Q: The target is a general stress protein from Pseudomonadota, possibly a single domain of it: MSDKSPAEIREAMWKAMAASPYVMLGLTGKHQHSEPMYAVLDEDAHSEFWFYTKRDNRAAEGGPAMVQFVAKGHDLFACIAGTLTEESDPAVIDKYWSKQVEAWYEQGRQDPSLLMLRFDLDSAEIWETDQSLLGKLKMFTGQTIKGSDEAGSHAKVDV

The starting design is a 90-residue minibinder: SREMLEEASEEMVELFVEEFFGGESEEEFQEIYEELYEETLQDILAAAGNLTQPPDAEDYENIVFLYLAVTANYYVRKFRRQLERLRAAQ

Computed backbone of the complex, before any changes:
């Protein structure tokens, strides 16, 4: 049940993110709500991912940030600390460019509102559990007030 | 779709409101509960507009869960302030 090494748990997190990369993103120390984002990443990497967004996005200034993620199947939850910076390398911006991304920018690659953010992972806390999403919500909302962790496996890993 | 997000949101928001405010079931506070529910739902719907790729139904459930888990303290504090104001006015 808790046989995985930290490295195996980190790999499980990355694969789960690559398969369904919907996350919550927020700048550390800001009195702003975190926001849902779609991350782009390489399945074979483990240390960075990116977001296409606009320059008026609340995360645009960058800096220390937190990402939260829950896997499809609801068996893994992660809270990831890292740093946001602007990605200005055209090769990276082009690498993940798609029809879905293009629809966001009326002037395409030249749209002045285009901002690509790079998230470099520093560390992660990862829980593996078999509780339903409703059960997780009750536990997590109690945890933000009480701070407890009781089901499944838990690892803190450096990235 | 917006319908999938609304369905996922309604269930999770009801659980959230019940967990933190179910004991405050007096009729005179009903309007505050309804306003909290509607505000939270509309905030989730607006926040999902940030996504550059459309989710499927399970992705929407996950997003709603994460949103509520991360933002819970804001809504709890806001609701408590509204109740304090209502009680002080009586």
């Amino acid at each position: 049940m808790s046989d995985k090494s930290p490295a195996e748990i980190r790999e499980a997190m990355w694969k789960a993110m690559a398969a369904s990369p919907y996350v919550m993103l927020g700048l550390t120390g800001k009195h702003q709500h975190s926001e849902p984002m779609y991350a782009v990443l390489d399945e074979d990497a483990h240390s960075e991912f990116w977001f296409y967004t606009k320059r008026d996005n609340r995360a645009a200034e960058g800096g220390p940030a937190m990402v939260q993620f829950v896997a499809k199947g609801h068996d893994l939850f992660a809270c990831i600390a890292g740093t946001l910076t602007e990605e200005s390398d055209p090769a990276v911006i082009d690498k993940y460019w798609s029809k879905q991304v293009e629809a966001w920018y009326e002037q395409g690659r030249q749209d002045p509102s285009l901002l690509m953010l790079r998230f470099d992972l520093d560390s992660a806390e990862i829980w593996e559990t078999d509780q339903s999403l409703l059960g997780k919500l009750k536990m997590f909302t109690g945890q933000t007030i009480k701070g407890s962790d009781e089901a499944g496996s838990h690892a803190k890993v450096d990235v | 779709s917006r319908e999938m997000l609304e369905e996922a949101s309604e269930e999770m928001v009801e659980l959230f409101v019940e967990e933190f405010f179910g004991g405050e079931s007096e009729e005179e506070f009903q309007e505050i509960y309804e306003e909290l529910y509607e505000e939270t739902l509309q905030d989730i719907l607006a926040a999902a507009g940030n996504l550059t790729q459309p989710p499927d139904a399970e992705d929407y459930e996950n997003i709603v869960f994460l949103y509520l888990a991360v933002t819970a303290n804001y809504y709890v504090r806001k609701f408590r302030r509204q109740l304090e104001r209502l009680r002080a006015a009586q």

How does it sit?

A: Every structure and outcome here is computed, with nothing measured at the bench. The binder's third helix lies across target strand residues Y22, M24 and V70. The end of its second helix and the following loop meet target P36 and W104, while its first helix touches target helix residues L137, K138 and T141.

Q: What does I63M/Y67T do?

A: It ranks far lower than the start. In the third helix, I63 rests on target Y22 and P36, and Y67 on target M24. The variant has no reliable pose, so neither swap can be singled out.

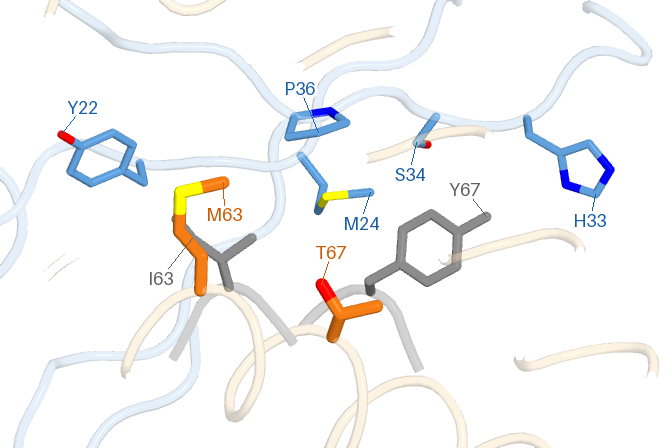
I63M/Y67T near target Y22, M24 and P36, with old side chains gray, new ones orange and target residues blue. Each close-up shows one of several predicted models, with close polar atoms joined by dashes; a bond that most other predictions lack is treated as absent in the text.

Q: And V70N/T71Y, further along that helix?

A: The ranking is essentially unchanged, so the start stays. N70 hydrogen-bonds to target S34 and Q68, and Y71 to the S34 backbone, but binder Y74 leaves target H33. Extra hydrogen bonds need not bring a net gain.

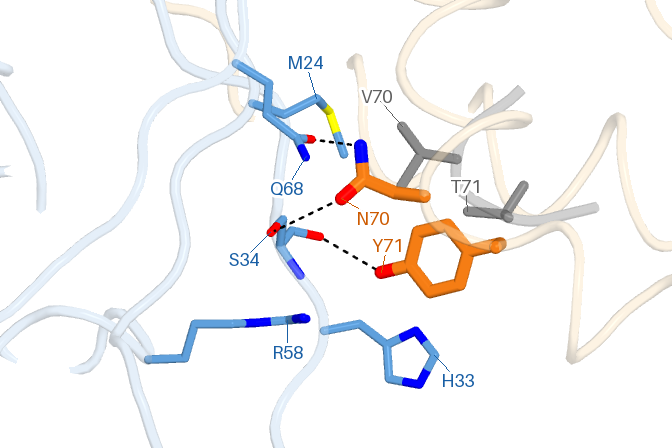
V70N/T71Y beside target H33, S34 and Q68.

Q: What about A47L/Y67I?

A: It is predicted to weaken binding greatly. L47, in the second helix, still touches target P36, and I67 target M24, though binder I63 loses P36. The contacts hardly explain so large a drop.

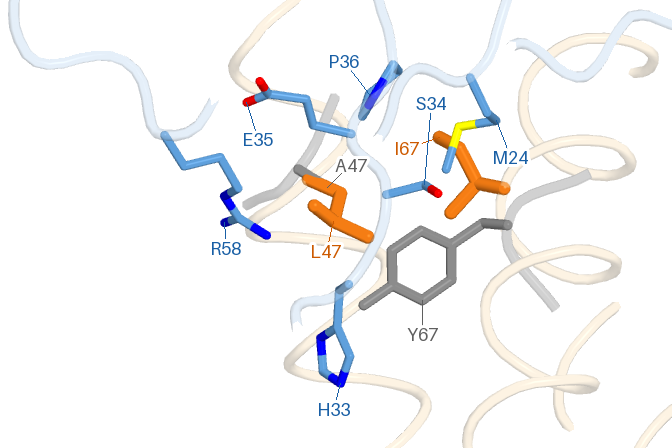
A47L/Y67I with target M24 and P36.

Q: How does E61W/L66F fare?

A: It ranks far lower, with no dependable pose. E61 only grazes target H74, but L66 nestles among target M24, Q68, F69 and V70, where a rigid ring may not fit.

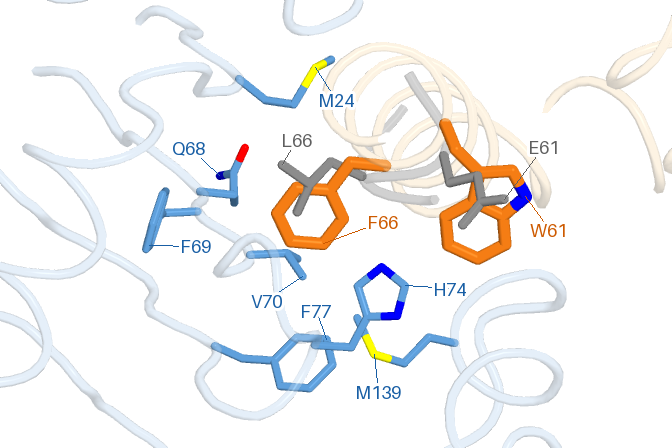
E61W/L66F near target M24, V70 and H74.

Q: And D56N/A69S?

A: Predicted binding weakens. S69 keeps alanine's contact with target F140, but neutral N56 forfeits the loop's salt bridge to target K72, and binder D59 loses its bridge too. That suggests this lysine favors acidic partners.

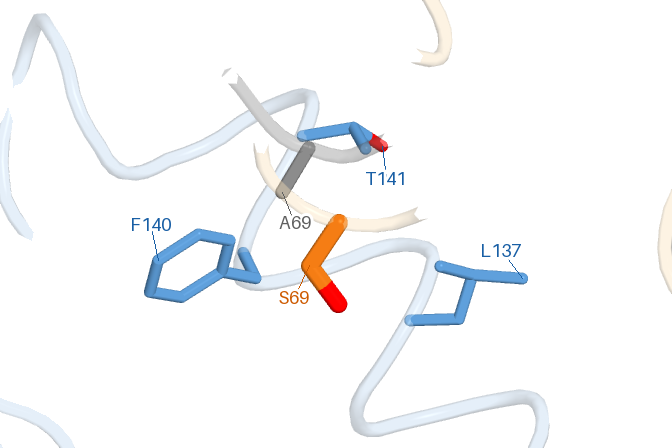
A69S beside target L137, F140 and T141.

Q: What comes of A48R/T71R?

A: The pair is predicted to strengthen binding and becomes the incumbent. A48 merely brushes target P36, whereas R48 reaches target W104. R71 keeps target H33 and hydrogen-bonds to the S34 backbone, despite the like charge of target R58 nearby. Binder N50 also gains hydrogen bonds to target P36, Y38 and T53. Longer reach may help, though the credit cannot be divided.

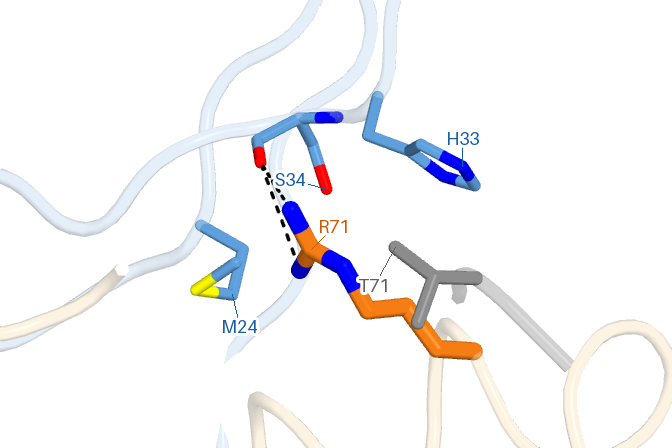
T71R with target M24, H33 and S34.

Q: What about P54G/R80F?

A: It ranks below the incumbent. P54 lies against target Q100, while glycine only skims target Y22 and probably loosens the binder's loop. Position 80 has no lasting contact either way.

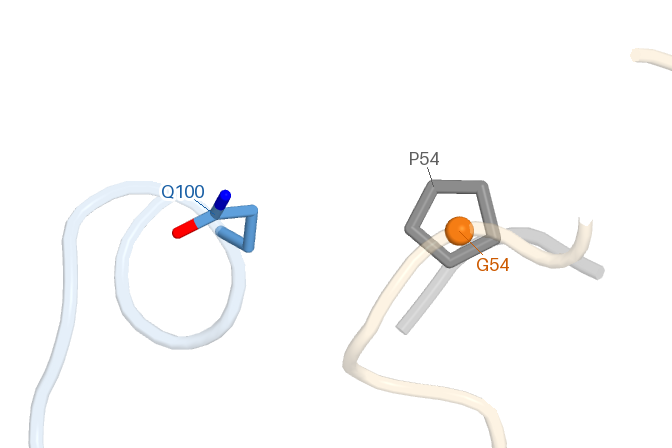
P54G next to target Q100.

Q: And F16M/N62F?

A: Predicted binding falls sharply, and no reliable pose emerges. F16, in the first helix, leans on target L137. N62, in the third, hydrogen-bonds to target H74 and the V70 backbone, which phenylalanine's side chain cannot do.

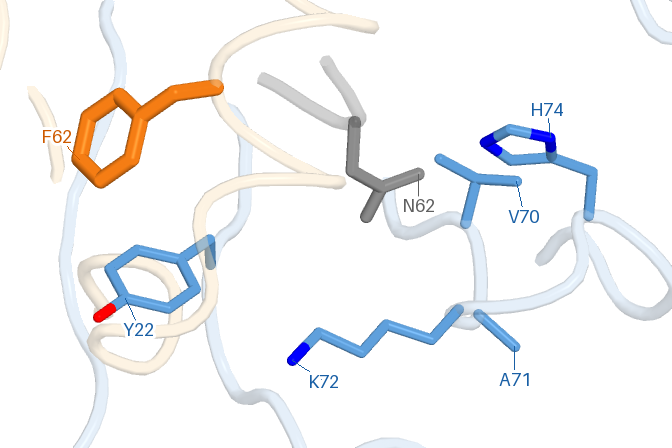
N62F laid onto the earlier pose, near target V70 and H74.

Q: How does N50P/I63V do?

A: It ranks lower. V63 still meets target Y22, but P50 trades asparagine's hydrogen bonds for packing on target Y52, V101 and W104, and binder L51 loses target P36 and M37. Proline lacks both a polar side chain and a backbone NH, a likely handicap here.

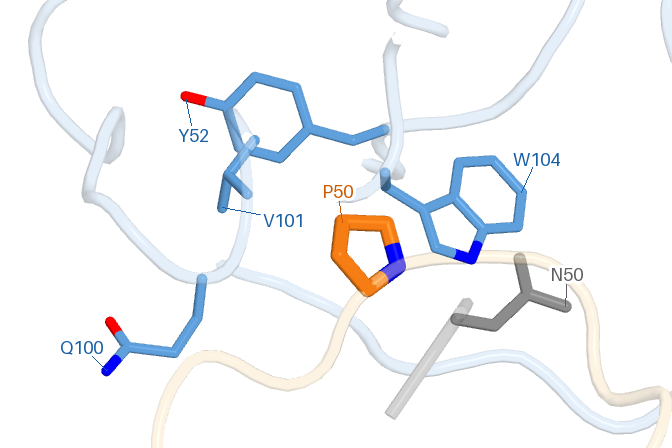
N50P near target Y52, V101 and W104, with the old binder laid onto the new pose.

Q: And N50Q/R71Q?

A: This is predicted to weaken binding. Q71 preserves arginine's contacts with target H33 and S34. Q50 bonds to target T53 and N57 but gives up E35, P36 and Y38, so the extra methylene may misplace the amide.

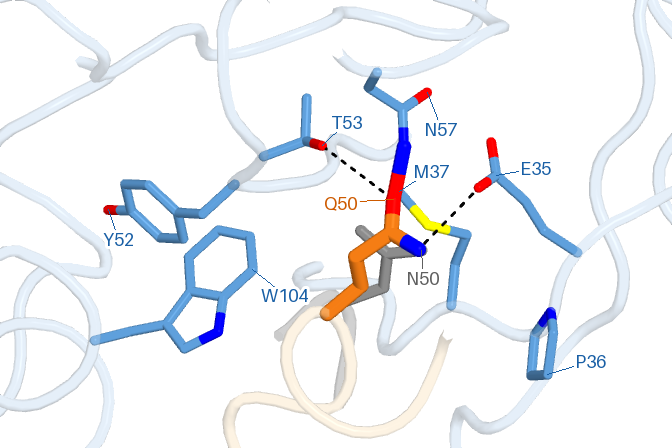
N50Q among target E35, P36, T53 and N57.

Q: What does G49Y/N62Y do?

A: It ranks far lower and finds no trustworthy pose. G49 only grazes target Y52 and W104, while N62 bonds to target V70 and H74. A ring may crowd position 62, though both aromatic swaps there come with another change.

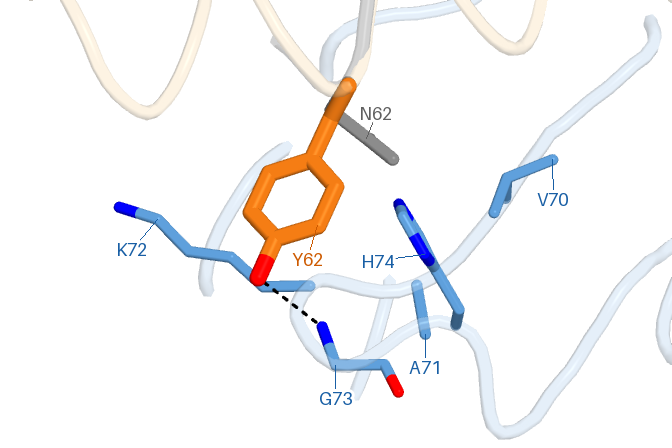
N62Y near target V70, K72 and H74.

Q: What about S9I/G49P?

A: It ranks higher and takes over as incumbent. At the end of the second helix, P49 settles against target K54 and W104, and binder I63 picks up target P36. Proline plausibly adds surface and stiffness. Position 9, in the first helix, makes no stable contact before or after, but an indirect contribution is possible.

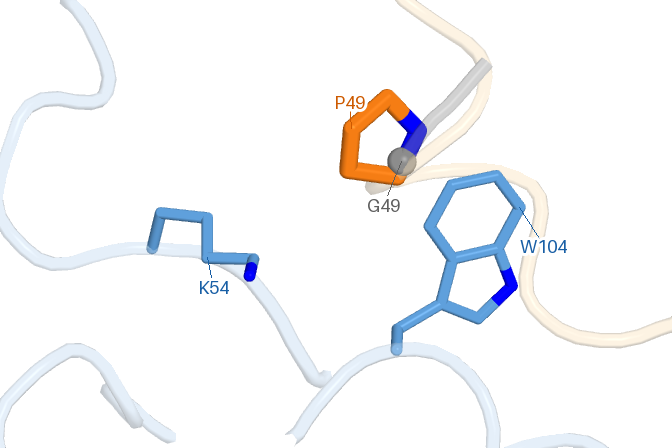
G49P beside target K54 and W104.

Q: And R48I/F65K?

A: Predicted binding weakens. I48 retains target W104, but K65 abandons phenylalanine's seat among target V70, L133, K136 and L137, and the binder's first helix loses contacts there too. This largely greasy patch probably disfavors a charge.

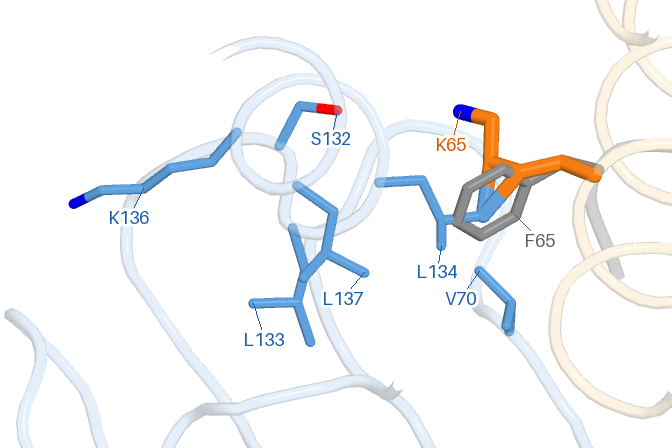
F65K near target V70, L133 and L137.

Q: How does N50M/R71L fare?

A: It ranks far lower. M50 holds no steady contact in place of asparagine's network, and L71 keeps target H33 but loses the S34 bond. Both sites appear to value hydrogen bonding.

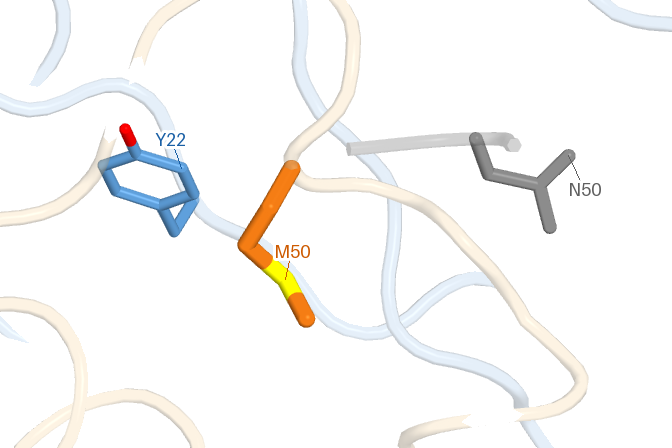
N50M and target Y22, with the old binder laid onto the new pose.

Q: And I63V/R71W?

A: The pair ranks lower. V63 keeps target Y22 and P36, while W71 lies against target H33 and S34 without arginine's hydrogen bond. Binder R48 also leaves target W104, so the cost may be spread out.

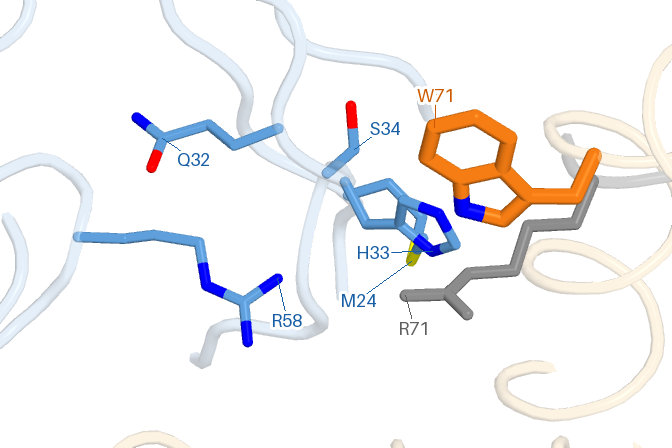
I63V/R71W at position 71, beside target H33, S34 and R58.

Q: What about F20H/L66E?

A: It is predicted to weaken binding greatly. H20 still touches target T141. E66 gains a bond to the target V70 backbone but loses leucine's contacts with target V23, Q68 and F77. Burying a carboxylate among these strands is probably costly.

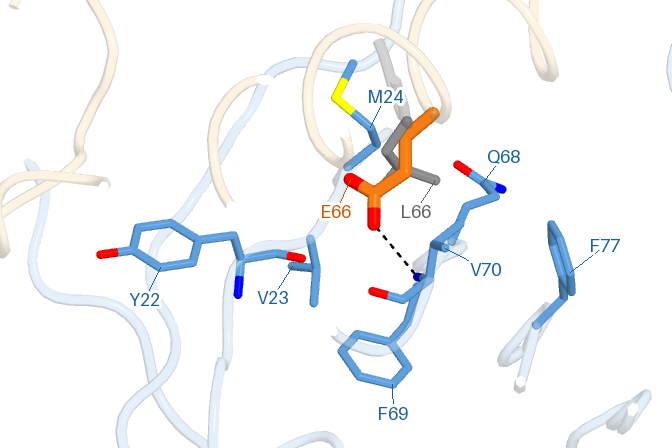
L66E among target M24, V70 and F77.

Q: And I44L/E58K?

A: It ranks lower. L44, in the second helix, sits more fully on target P36, but binder R48 loses target W104. K58 touches target K72 and H74, replacing an acid beside that lysine with a possibly repulsive charge.

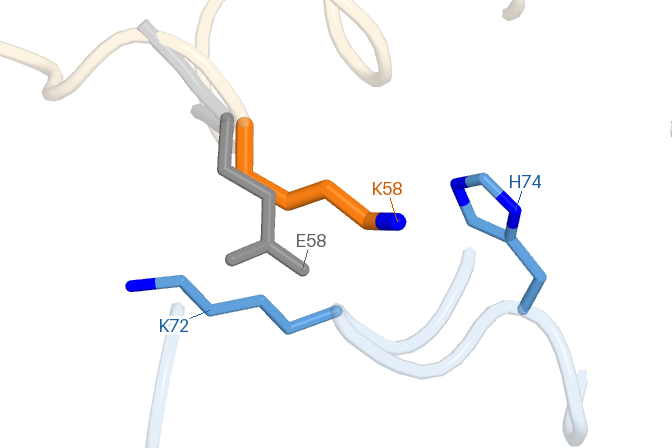
E58K next to target K72 and H74.

Q: What does L51S/D59E do?

A: Predicted binding drops steeply. S51 keeps target Y22 and meets Y38 but loses leucine's hold on P36 and M37, and binder N50 sheds bonds to target E35 and P36. E59 still bonds to target S20 but loses the K72 salt bridge. Side-chain length may matter at both sites.

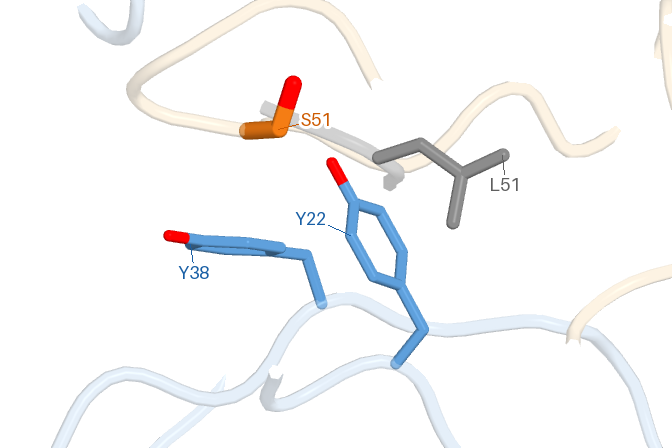
L51S near target Y22 and Y38, with the old binder laid onto the new pose.

Q: Which design comes out best?

A: The incumbent carrying S9I/A48R/G49P/T71R ranks far above the start, with a confidently predicted interface.

Its sequence is: SREMLEEAIEEMVELFVEEFFGGESEEEFQEIYEELYEETLQDILAARPNLTQPPDAEDYENIVFLYLAVRANYYVRKFRRQLERLRAAQ

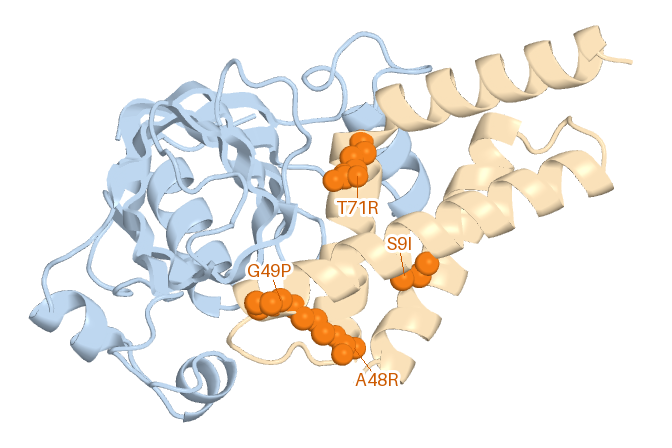
The final complex, target pale blue and binder pale orange, with changed side chains as orange spheres.

Q: What does this target want from a binder?

A: Since the swaps come in pairs, each preference is an inference. The predictions favor a hydrophobic core: binder L51, I63, L66 and Y67 over the target's strands, with F65 and F16 against target L137. They favor asparagine at binder position 50, bonding around target E35 to Y38, and at 62, beside target H74. Binder D56, E58 and D59 supply acids around target K72. At the edges, binder R48 and P49 cover target W104, P54 meets target Q100, and R71 bonds to target S34.

They disfavor charges at binder positions 65 and 66, aromatic rings at 62 and 66, smaller side chains at 51, 54, 63 and 67, any of the tried replacements for N50, and removing or reversing the negative charge facing target K72.